# Mutations in a nanobody designed against UPF0102 protein A3H44_12025

The target was UPF0102 protein A3H44_12025, from Gammaproteobacteria.

Target sequence: MNPRSNPIRIEPSRRRAFGEAQERAAADYLVAQGLQMICANFQCKLGEIDLIMRSPTSLIFVEVRYRRSTAYGTPAESVNYRKQLKLMRTAQSYLKSLQLTNRIPCRFDILGISPGPQPGSLSFDWIQGAFDMG

Starting nanobody, numbered sequentially along the chain: QVQLQESGGGLVQPGGSLRLSCAASGSFSSIALSGWYRQDPGKGRELVALILANGSTRYAGSVKGRFTISRDNAKNTVYLEMSSLKPEDTAVYYCNAIMKMGSGRWVLFWGQGTQVTVSS

Predicted structure:
């Protein structure tokens, strides 16, 4: 296991590619766990949702969080109340645009991604139902 | 420690065939997903094919009908059968797998890559 890595300076273009790779890994993980992919990177004036997935019972809005080290707490601790409100409002906009408001059970999940036990590997930490629509 | 070892890459003429293998070894309890990706110089890794533990598969549109992903569970090996190869298939091919470790953690591992070159 690699318990720590030094901070790495990442050029802006590498940062976008790195984030896209992380979101693809997240989507693959969730599909492997049984969810159906609906869409990635939903955007509106109110904000962005990283992944929208479906289970047999629920529509699931997923916030993907990458941490360089587990020493900085859990992925759930990195989504503060303001971010939660923004995600809720963005999800409501999504539901309204599809005429699904109050017609399907919804939840918000956080998927943490961190360095795995070997160089180049990634560990997943899936927090189901991290917060409600309110 | 987990290791994913690719093999089967090389130089092939347009229209030819290759079979890539990705053998998994080390300490893990199960594999939920295995995949093949490829990377052109200066670009990100592009999905080629995925196979889930239940046998479901997915292919990139550019390779559908020409490539086949399969798995031999007894050998913990995933294959990519490539046929009707084109120059645009030239890339470094990486396998990956999402595995459950003995600790219960889910981890994505990557192989080191194998070069496929399609050229006359």
């Amino acid at each position: 296991m690699n318990p720590r890595s030094n901070p790495i300076r990442i050029e802006p273009s590498r940062r976008r590619a790195f984030g896209e790779a992380q979101e693809r890994a997240a989507a693959d993980y969730l599909v492997a766990q049984g969810l159906q992919m609906i869409c990635a990177n939903f955007q509106c004036k109110l904000g962005e949702i990283d992944l929208i997935m479906r289970s047999p019972t629920s529509l699931i809005f997923v916030e993907v969080r990458y941490r360089r080290s587990t020493a900085y707490g859990t992925p759930a601790e990195s989504v503060n109340y303001r971010k939660q409100l923004k995600l809720m409002r963005t999800a409501q906009s999504y539901l309204k645009s599809l005429q699904l408001t109050n017609r399907i059970p919804c939840r918000f999940d956080i998927l943490g991604i961190s360095p795995g036990p070997q160089p180049g590997s990634l560990s997943f930490d899936w927090i189901q139902g991290a917060f409600d629509m309110g | 420690q987990v290791q994913l070892q690719e093999s089967g890459g090389g130089l092939v003429q347009p229209g030819g065939s290759l079979r890539l293998s990705c053998a998994a070894s080390g300490s893990f309890s199960s594999i939920a997903l295995s995949g093949w990706y490829r990377q052109d110089p200066g670009k990100g890794r592009e999905l080629v094919a995925l196979i889930l533990a239940n046998g479901s598969t997915r292919y990139a549109g550019s390779v559908k009908g020409r490539f086949t992903i399969s798995r031999d569970n007894a050998k913990n090996t995933v294959y990519l059968e490539m046929s009707s190869l084109k120059p645009e298939d030239t890339a470094v091919y990486y396998c990956n797998a999402i595995m459950k470790m003995g600790s219960g953690r889910w981890v994505l591992f990557w192989g080191q890559g194998t070069q496929v070159t399609v050229s006359s």

All structures and the effect of every mutation were computed predictions, not measurements.

1. In the L50I/W106Y mutant, predicted binding was stronger than in the starting design. In CDR3, Trp106 had rested against target Tyr29, Gln33 and Phe124. The smaller Tyr106 gave up the packing with Phe124 but kept the other contacts and its main-chain hydrogen bond to Phe124. In CDR2, Ile50 only grazed target Asp28, as leucine had. Neither mutation could be credited alone, and both were carried forward in the reference, the best design so far.

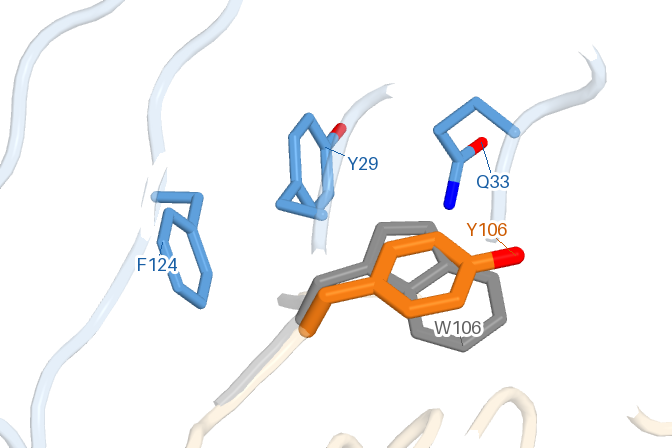
W106Y with target Tyr29, Gln33 and Phe124, showing the old side chain in gray, the new one in orange and target residues in blue. Only one of the repeated predictions is pictured each time, with dashes for its possible hydrogen bonds; the discussion ignores those that don't recur across predictions.

2. Engineered into the reference, I98E was predicted to loosen binding greatly and was dropped. Ile98 in CDR3 had lain against target Asp28 and Tyr29 on a helix and Phe124 on a strand. The mutant could not be placed reliably on the target, plausibly because glutamate brought a negative charge among aromatic rings and next to an aspartate.

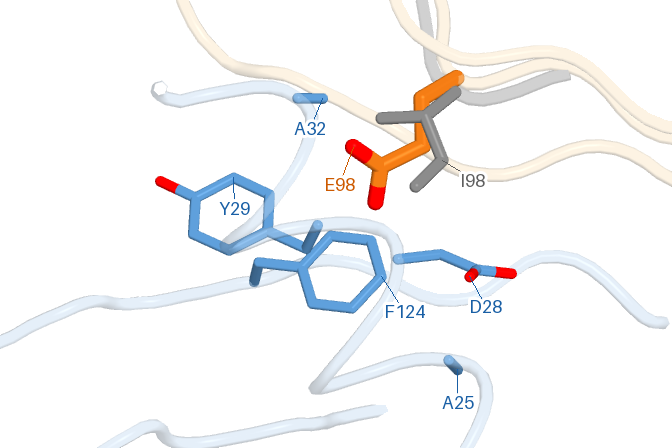
I98E laid onto the reference pose, with target Asp28, Tyr29 and Phe124.

3. R58N was flagged as probably looser than the reference in the prediction, so Arg58 stayed. Neither arginine nor asparagine at this CDR2 position made a consistent contact with the target, and the contacts did not explain the loss.

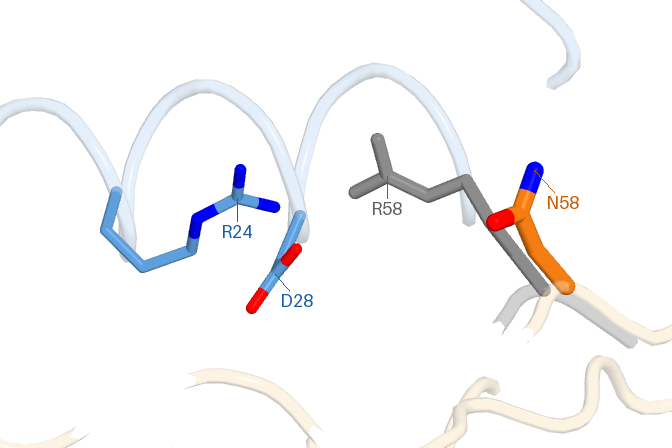
R58N with target Arg24 and Asp28.

4. In the I50P mutant, modelled binding was far weaker than in the reference, which was kept. Ile50 had only brushed target Asp28, yet with proline no dependable complex emerged. Proline lacks a backbone amide hydrogen and restricts the chain, so it may have distorted the nanobody's own structure.

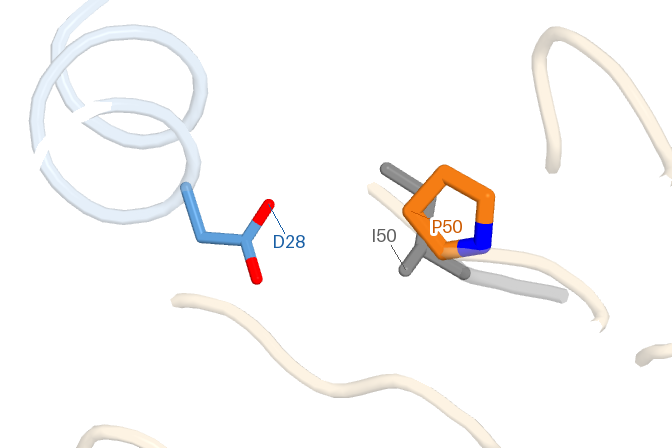
I50P superimposed on the reference pose, with target Asp28.

5. Introduced into the reference, L33R sharply loosened predicted binding and was discarded. Leu33 in CDR1 had covered Asp28 and Ala32 on the target helix, whereas the mutant had no well-defined binding mode. Although arginine can pair with aspartate, its long, charged side chain probably fitted poorly against this part of the helix.

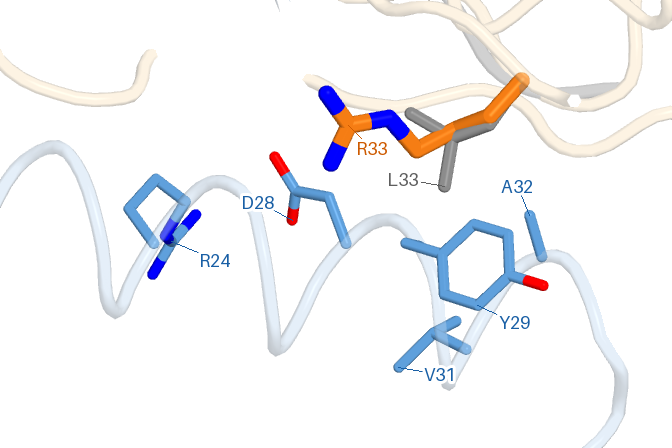
L33R laid onto the reference pose, with target Asp28, Val31 and Ala32.

6. The prediction flagged I50N/L108I as probably much looser than the reference, and neither mutation was kept. Leu108 in CDR3 had nestled against target Leu122 and Phe124 and shared a main-chain hydrogen bond with Leu122, while Ile50 had skimmed Asp28. The mutant's placement was uncertain. Branching nearer the backbone at 108, added polarity at 50, or both could have been responsible.

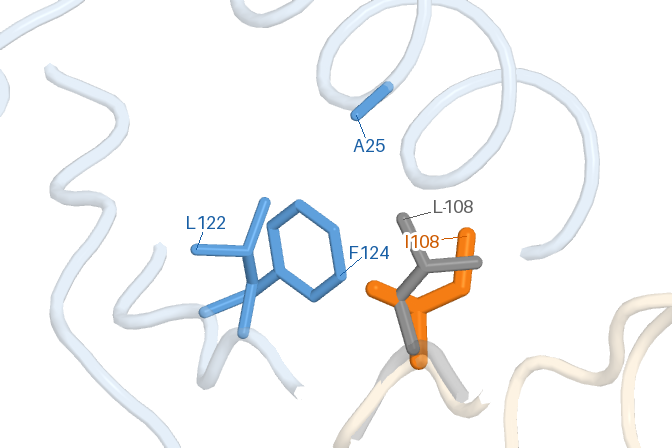
L108I with target Ala25, Leu122 and Phe124.

7. In the L33H/I50E mutant, computed binding was much weaker than in the reference, and the pair was set aside. His33 still met target Asp28 but lost leucine's contact with target Ala32. Glu50 replaced a glancing contact with a negative charge close to Asp28. Repulsion and poorer packing were both plausible causes, though their shares could not be separated.

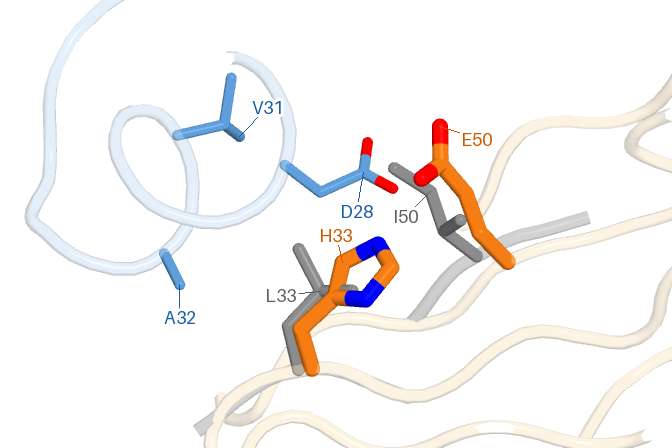
L33H and I50E with target Asp28, Val31 and Ala32.

8. Engineered into the reference, S29L tightened predicted binding. This CDR1 position had no persistent contact with the target as either serine or leucine, so the contacts left the gain unexplained. The mutant became the new reference, carrying S29L, L50I and W106Y.

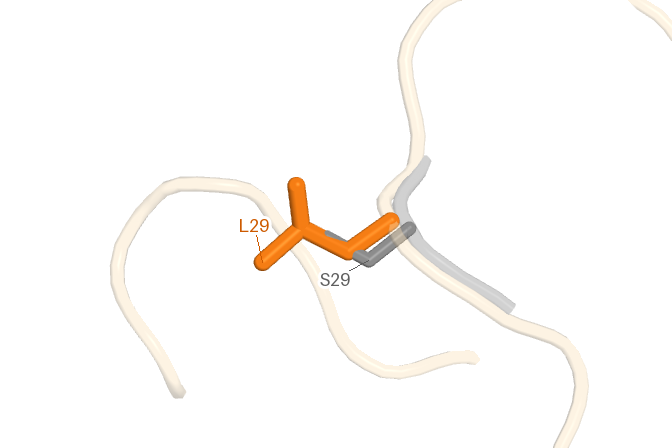
S29L, with no target residue close enough to be drawn.

9. I98Y was flagged as probably far looser than the reference in the model and was not retained. Tyr98 kept isoleucine's contacts with target Asp28, Tyr29 and Phe124 and added a hydrogen bond to the backbone of target Ala25. Binder Val107 also gained contact with target Ser123. These additions did not account for the loss, though the ring may have been too bulky to settle comfortably between helix and strand.

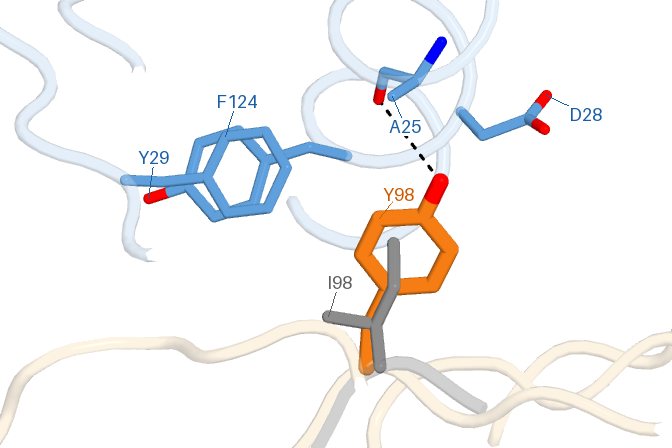
I98Y with target Ala25, Asp28, Tyr29 and Phe124.

10. In the I50W/I98V mutant, binding was expected to be far weaker than in the reference, which stood. No reliable arrangement of the two chains was found. Tryptophan may have crowded the spot where Ile50 had just reached target Asp28, while valine, one carbon smaller than Ile98, may have underfilled the space beside target Tyr29 and Phe124.

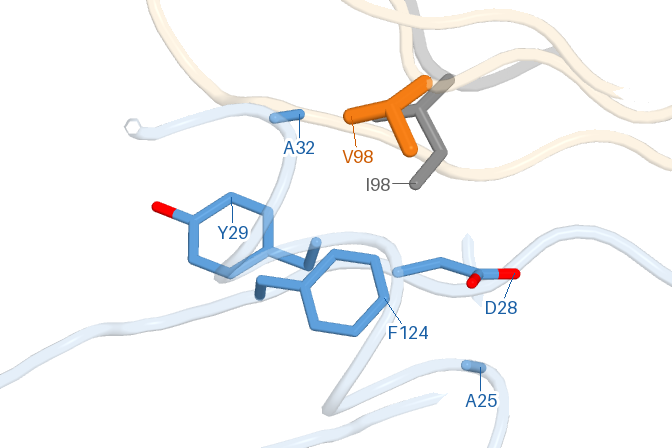
I98V with target Asp28, Tyr29 and Phe124.

11. Built into the reference, A32L roughly preserved predicted binding and was not adopted. The binder's Ala32, in CDR1, had hardly reached the target's Ala32, whereas leucine lay against that residue and target Tyr29 and Gln33. Binder Leu52 also gained contact with target Ala32. However, binder Tyr37 lost its packing with target Arg24, as did binder Ile98 with target Asp28, so the gains and losses may have cancelled.

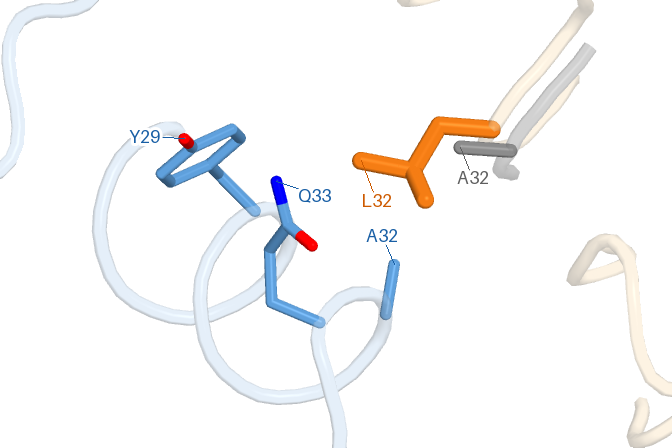
Binder mutation A32L with target Tyr29, Ala32 and Gln33.

12. The prediction marked L108F as probably much looser than the reference, so leucine stayed. Phe108 retained the contacts with target Leu122 and Phe124 and also reached Ala25. Binder Leu33 gained contact with target Val31, and binder Asn96 formed a hydrogen bond to target Asp28. Binder Tyr106, however, lost its main-chain hydrogen bond to Phe124, suggesting that the larger ring disturbed the pairing of CDR3 with the target strand.

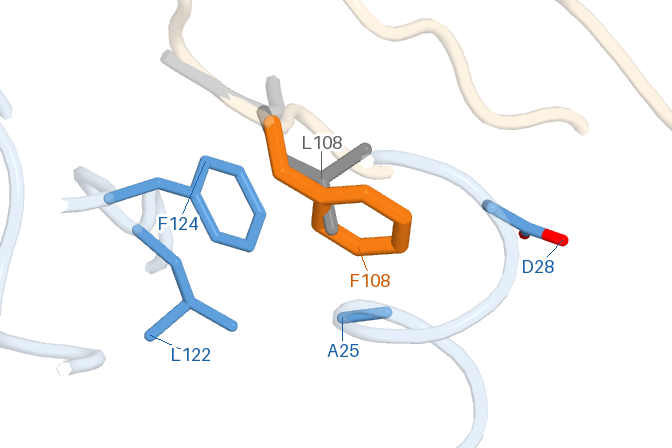
L108F with target Ala25, Asp28, Leu122 and Phe124.

13. In the K100R/Y106F mutant, predicted binding was far weaker than in the reference, and both CDR3 mutations were dropped. Position 100 had no lasting target contact before or after. Phe106 matched tyrosine's packing against target Tyr29 and Gln33 and its main-chain bond to Phe124. The contacts offered no explanation, and the missing hydroxyl could not be blamed separately from K100R.

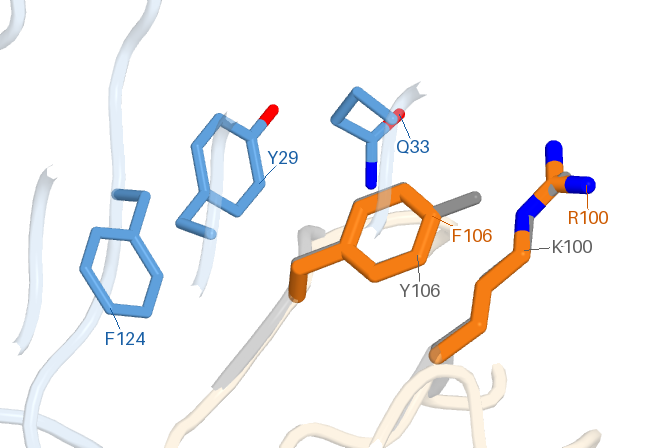
Y106F and K100R with target Tyr29, Gln33 and Phe124.

14. Engineered together into the reference, L108A and F109V greatly loosened modelled binding and were rejected. Leu108 had covered target Leu122 and Phe124, and Phe109 had leaned on Gln118 and Ser121 in the adjoining target loop. The mutant had no convincing placement, perhaps because the two smaller side chains left CDR3 too little surface for packing.

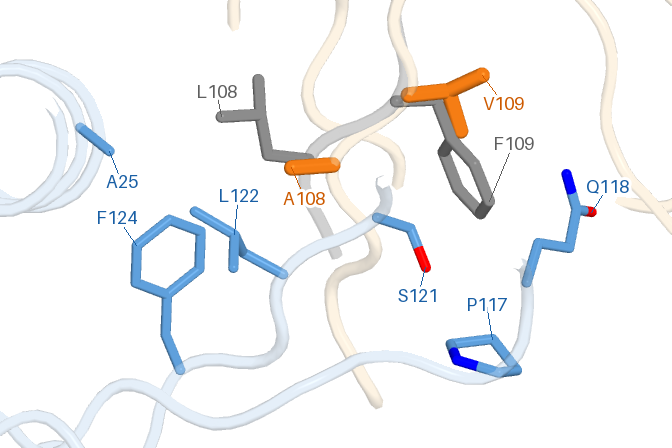
L108A and F109V laid onto the reference pose, with target Gln118, Ser121, Leu122 and Phe124.

15. L108V was flagged as probably far looser than the reference in the prediction and was not kept. This mutation alone was enough to leave the complex poorly defined. Valine is hydrophobic but is shorter than leucine and branches nearer the backbone, so it probably could not reproduce the fit against target Leu122 and Phe124.

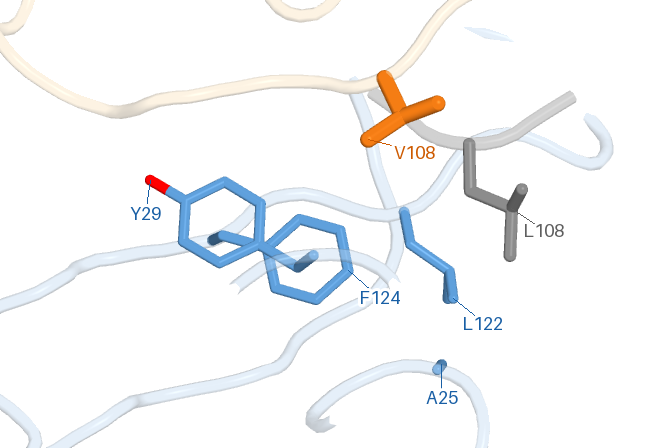
L108V with target Ala25, Tyr29, Leu122 and Phe124.

16. In the L108K/F109Y mutant, computed binding was much weaker than in the reference, which remained unchanged. Lys108 formed a salt bridge with target Asp28 and kept the Phe124 contact and the main-chain bond to Leu122, but no longer packed against Leu122. Tyr109 met target Gln118 and Ser121 as phenylalanine had. The salt bridge may have been a poor trade for hydrophobic packing, although F109Y could also have contributed.

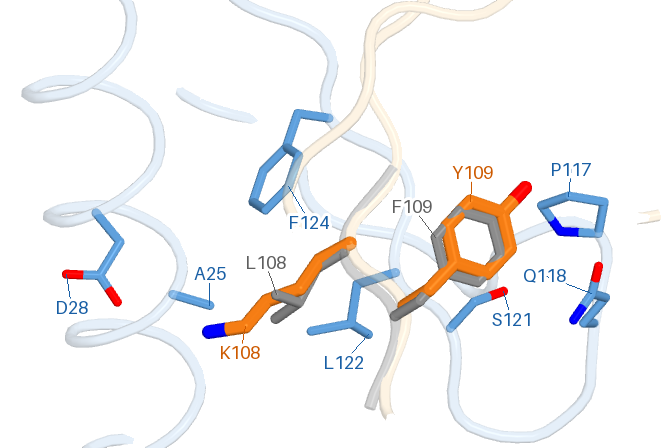
L108K and F109Y with target Asp28, Gln118, Ser121, Leu122 and Phe124.

17. Added to the reference, I98R and L108D were predicted to loosen binding severely and were discarded. Ile98 and Leu108 had both touched target Phe124, and without them the nanobody found no trustworthy position. Putting two charged groups into this largely nonpolar patch probably cost too much in lost hydration.

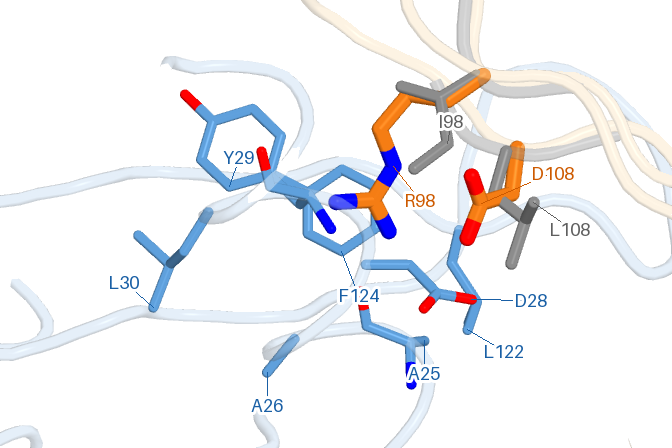
I98R and L108D superimposed on the reference pose, with target Asp28, Tyr29, Leu122 and Phe124.

18. The prediction flagged A32M/I98W as probably far looser than the reference, and neither mutation was carried forward. Binder Ala32 had only grazed the target helix, while Ile98 had fitted against target Asp28, Tyr29 and Phe124. The mutant's contacts could not be assigned reliably. Crowding by tryptophan would agree with the I98Y result, but a role for methionine was not excluded.

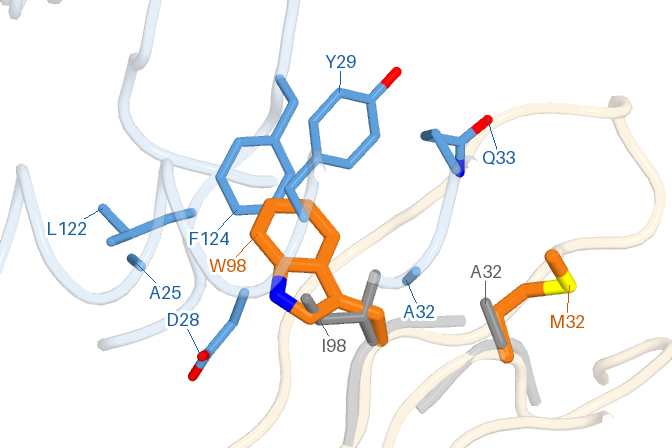
I98W and A32M laid onto the reference pose, with target Asp28, Tyr29, Ala32 and Phe124.

The best design overall was mutant 8, which combined S29L, L50I and W106Y. Its interface was modelled with confidence, and it was predicted to bind far better than the starting nanobody.

Final sequence: QVQLQESGGGLVQPGGSLRLSCAASGSFLSIALSGWYRQDPGKGRELVAIILANGSTRYAGSVKGRFTISRDNAKNTVYLEMSSLKPEDTAVYYCNAIMKMGSGRYVLFWGQGTQVTVSS

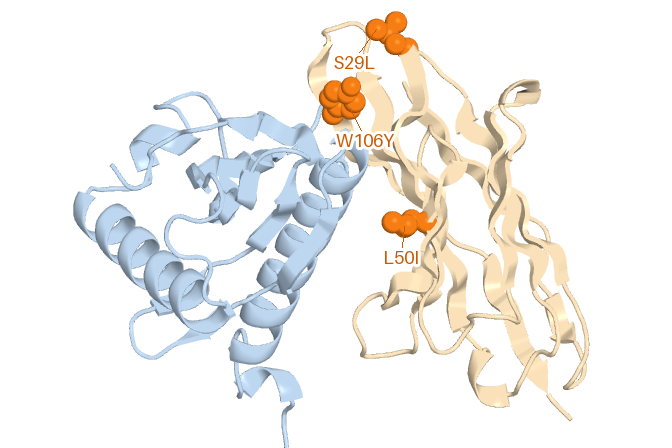
The whole final complex, with the target in pale blue, the binder in pale orange and the side chains that differ from the start as orange spheres.

The predictions favored a binder that covered the target helix from Arg24 to Gln33 while pairing CDR3 with the target strand, through main-chain hydrogen bonds from binder positions 106 and 108 to Phe124 and Leu122. They preferred medium-sized aliphatic side chains at the center: binder Leu33 on the helix, Ile98 between helix and strand, and Leu108 on the strand. Around these, binder Tyr106 laid a ring against target Tyr29 and Gln33, Tyr37 hydrogen-bonded to target Asp28, and Leu52 met target Val31. Binder Val107, Phe109 and the N-terminus engaged the target loop around Gln118. The predictions also favored binder Leu29 and Arg58, despite their lack of regular target contacts, and Ile50 together with Tyr106.

They disfavored arginine at binder position 33, proline at 50, glutamate or tyrosine at 98, and valine or phenylalanine at 108. Further charged or resized residues at 33, 50, 98, 108 and 109 fared poorly in pairs, as did K100R/Y106F, leaving their individual effects uncertain. Mutants that gained a hydrogen bond or salt bridge were still predicted to bind far more weakly, which suggested that preserving the hydrophobic fit and strand pairing mattered more than adding contacts.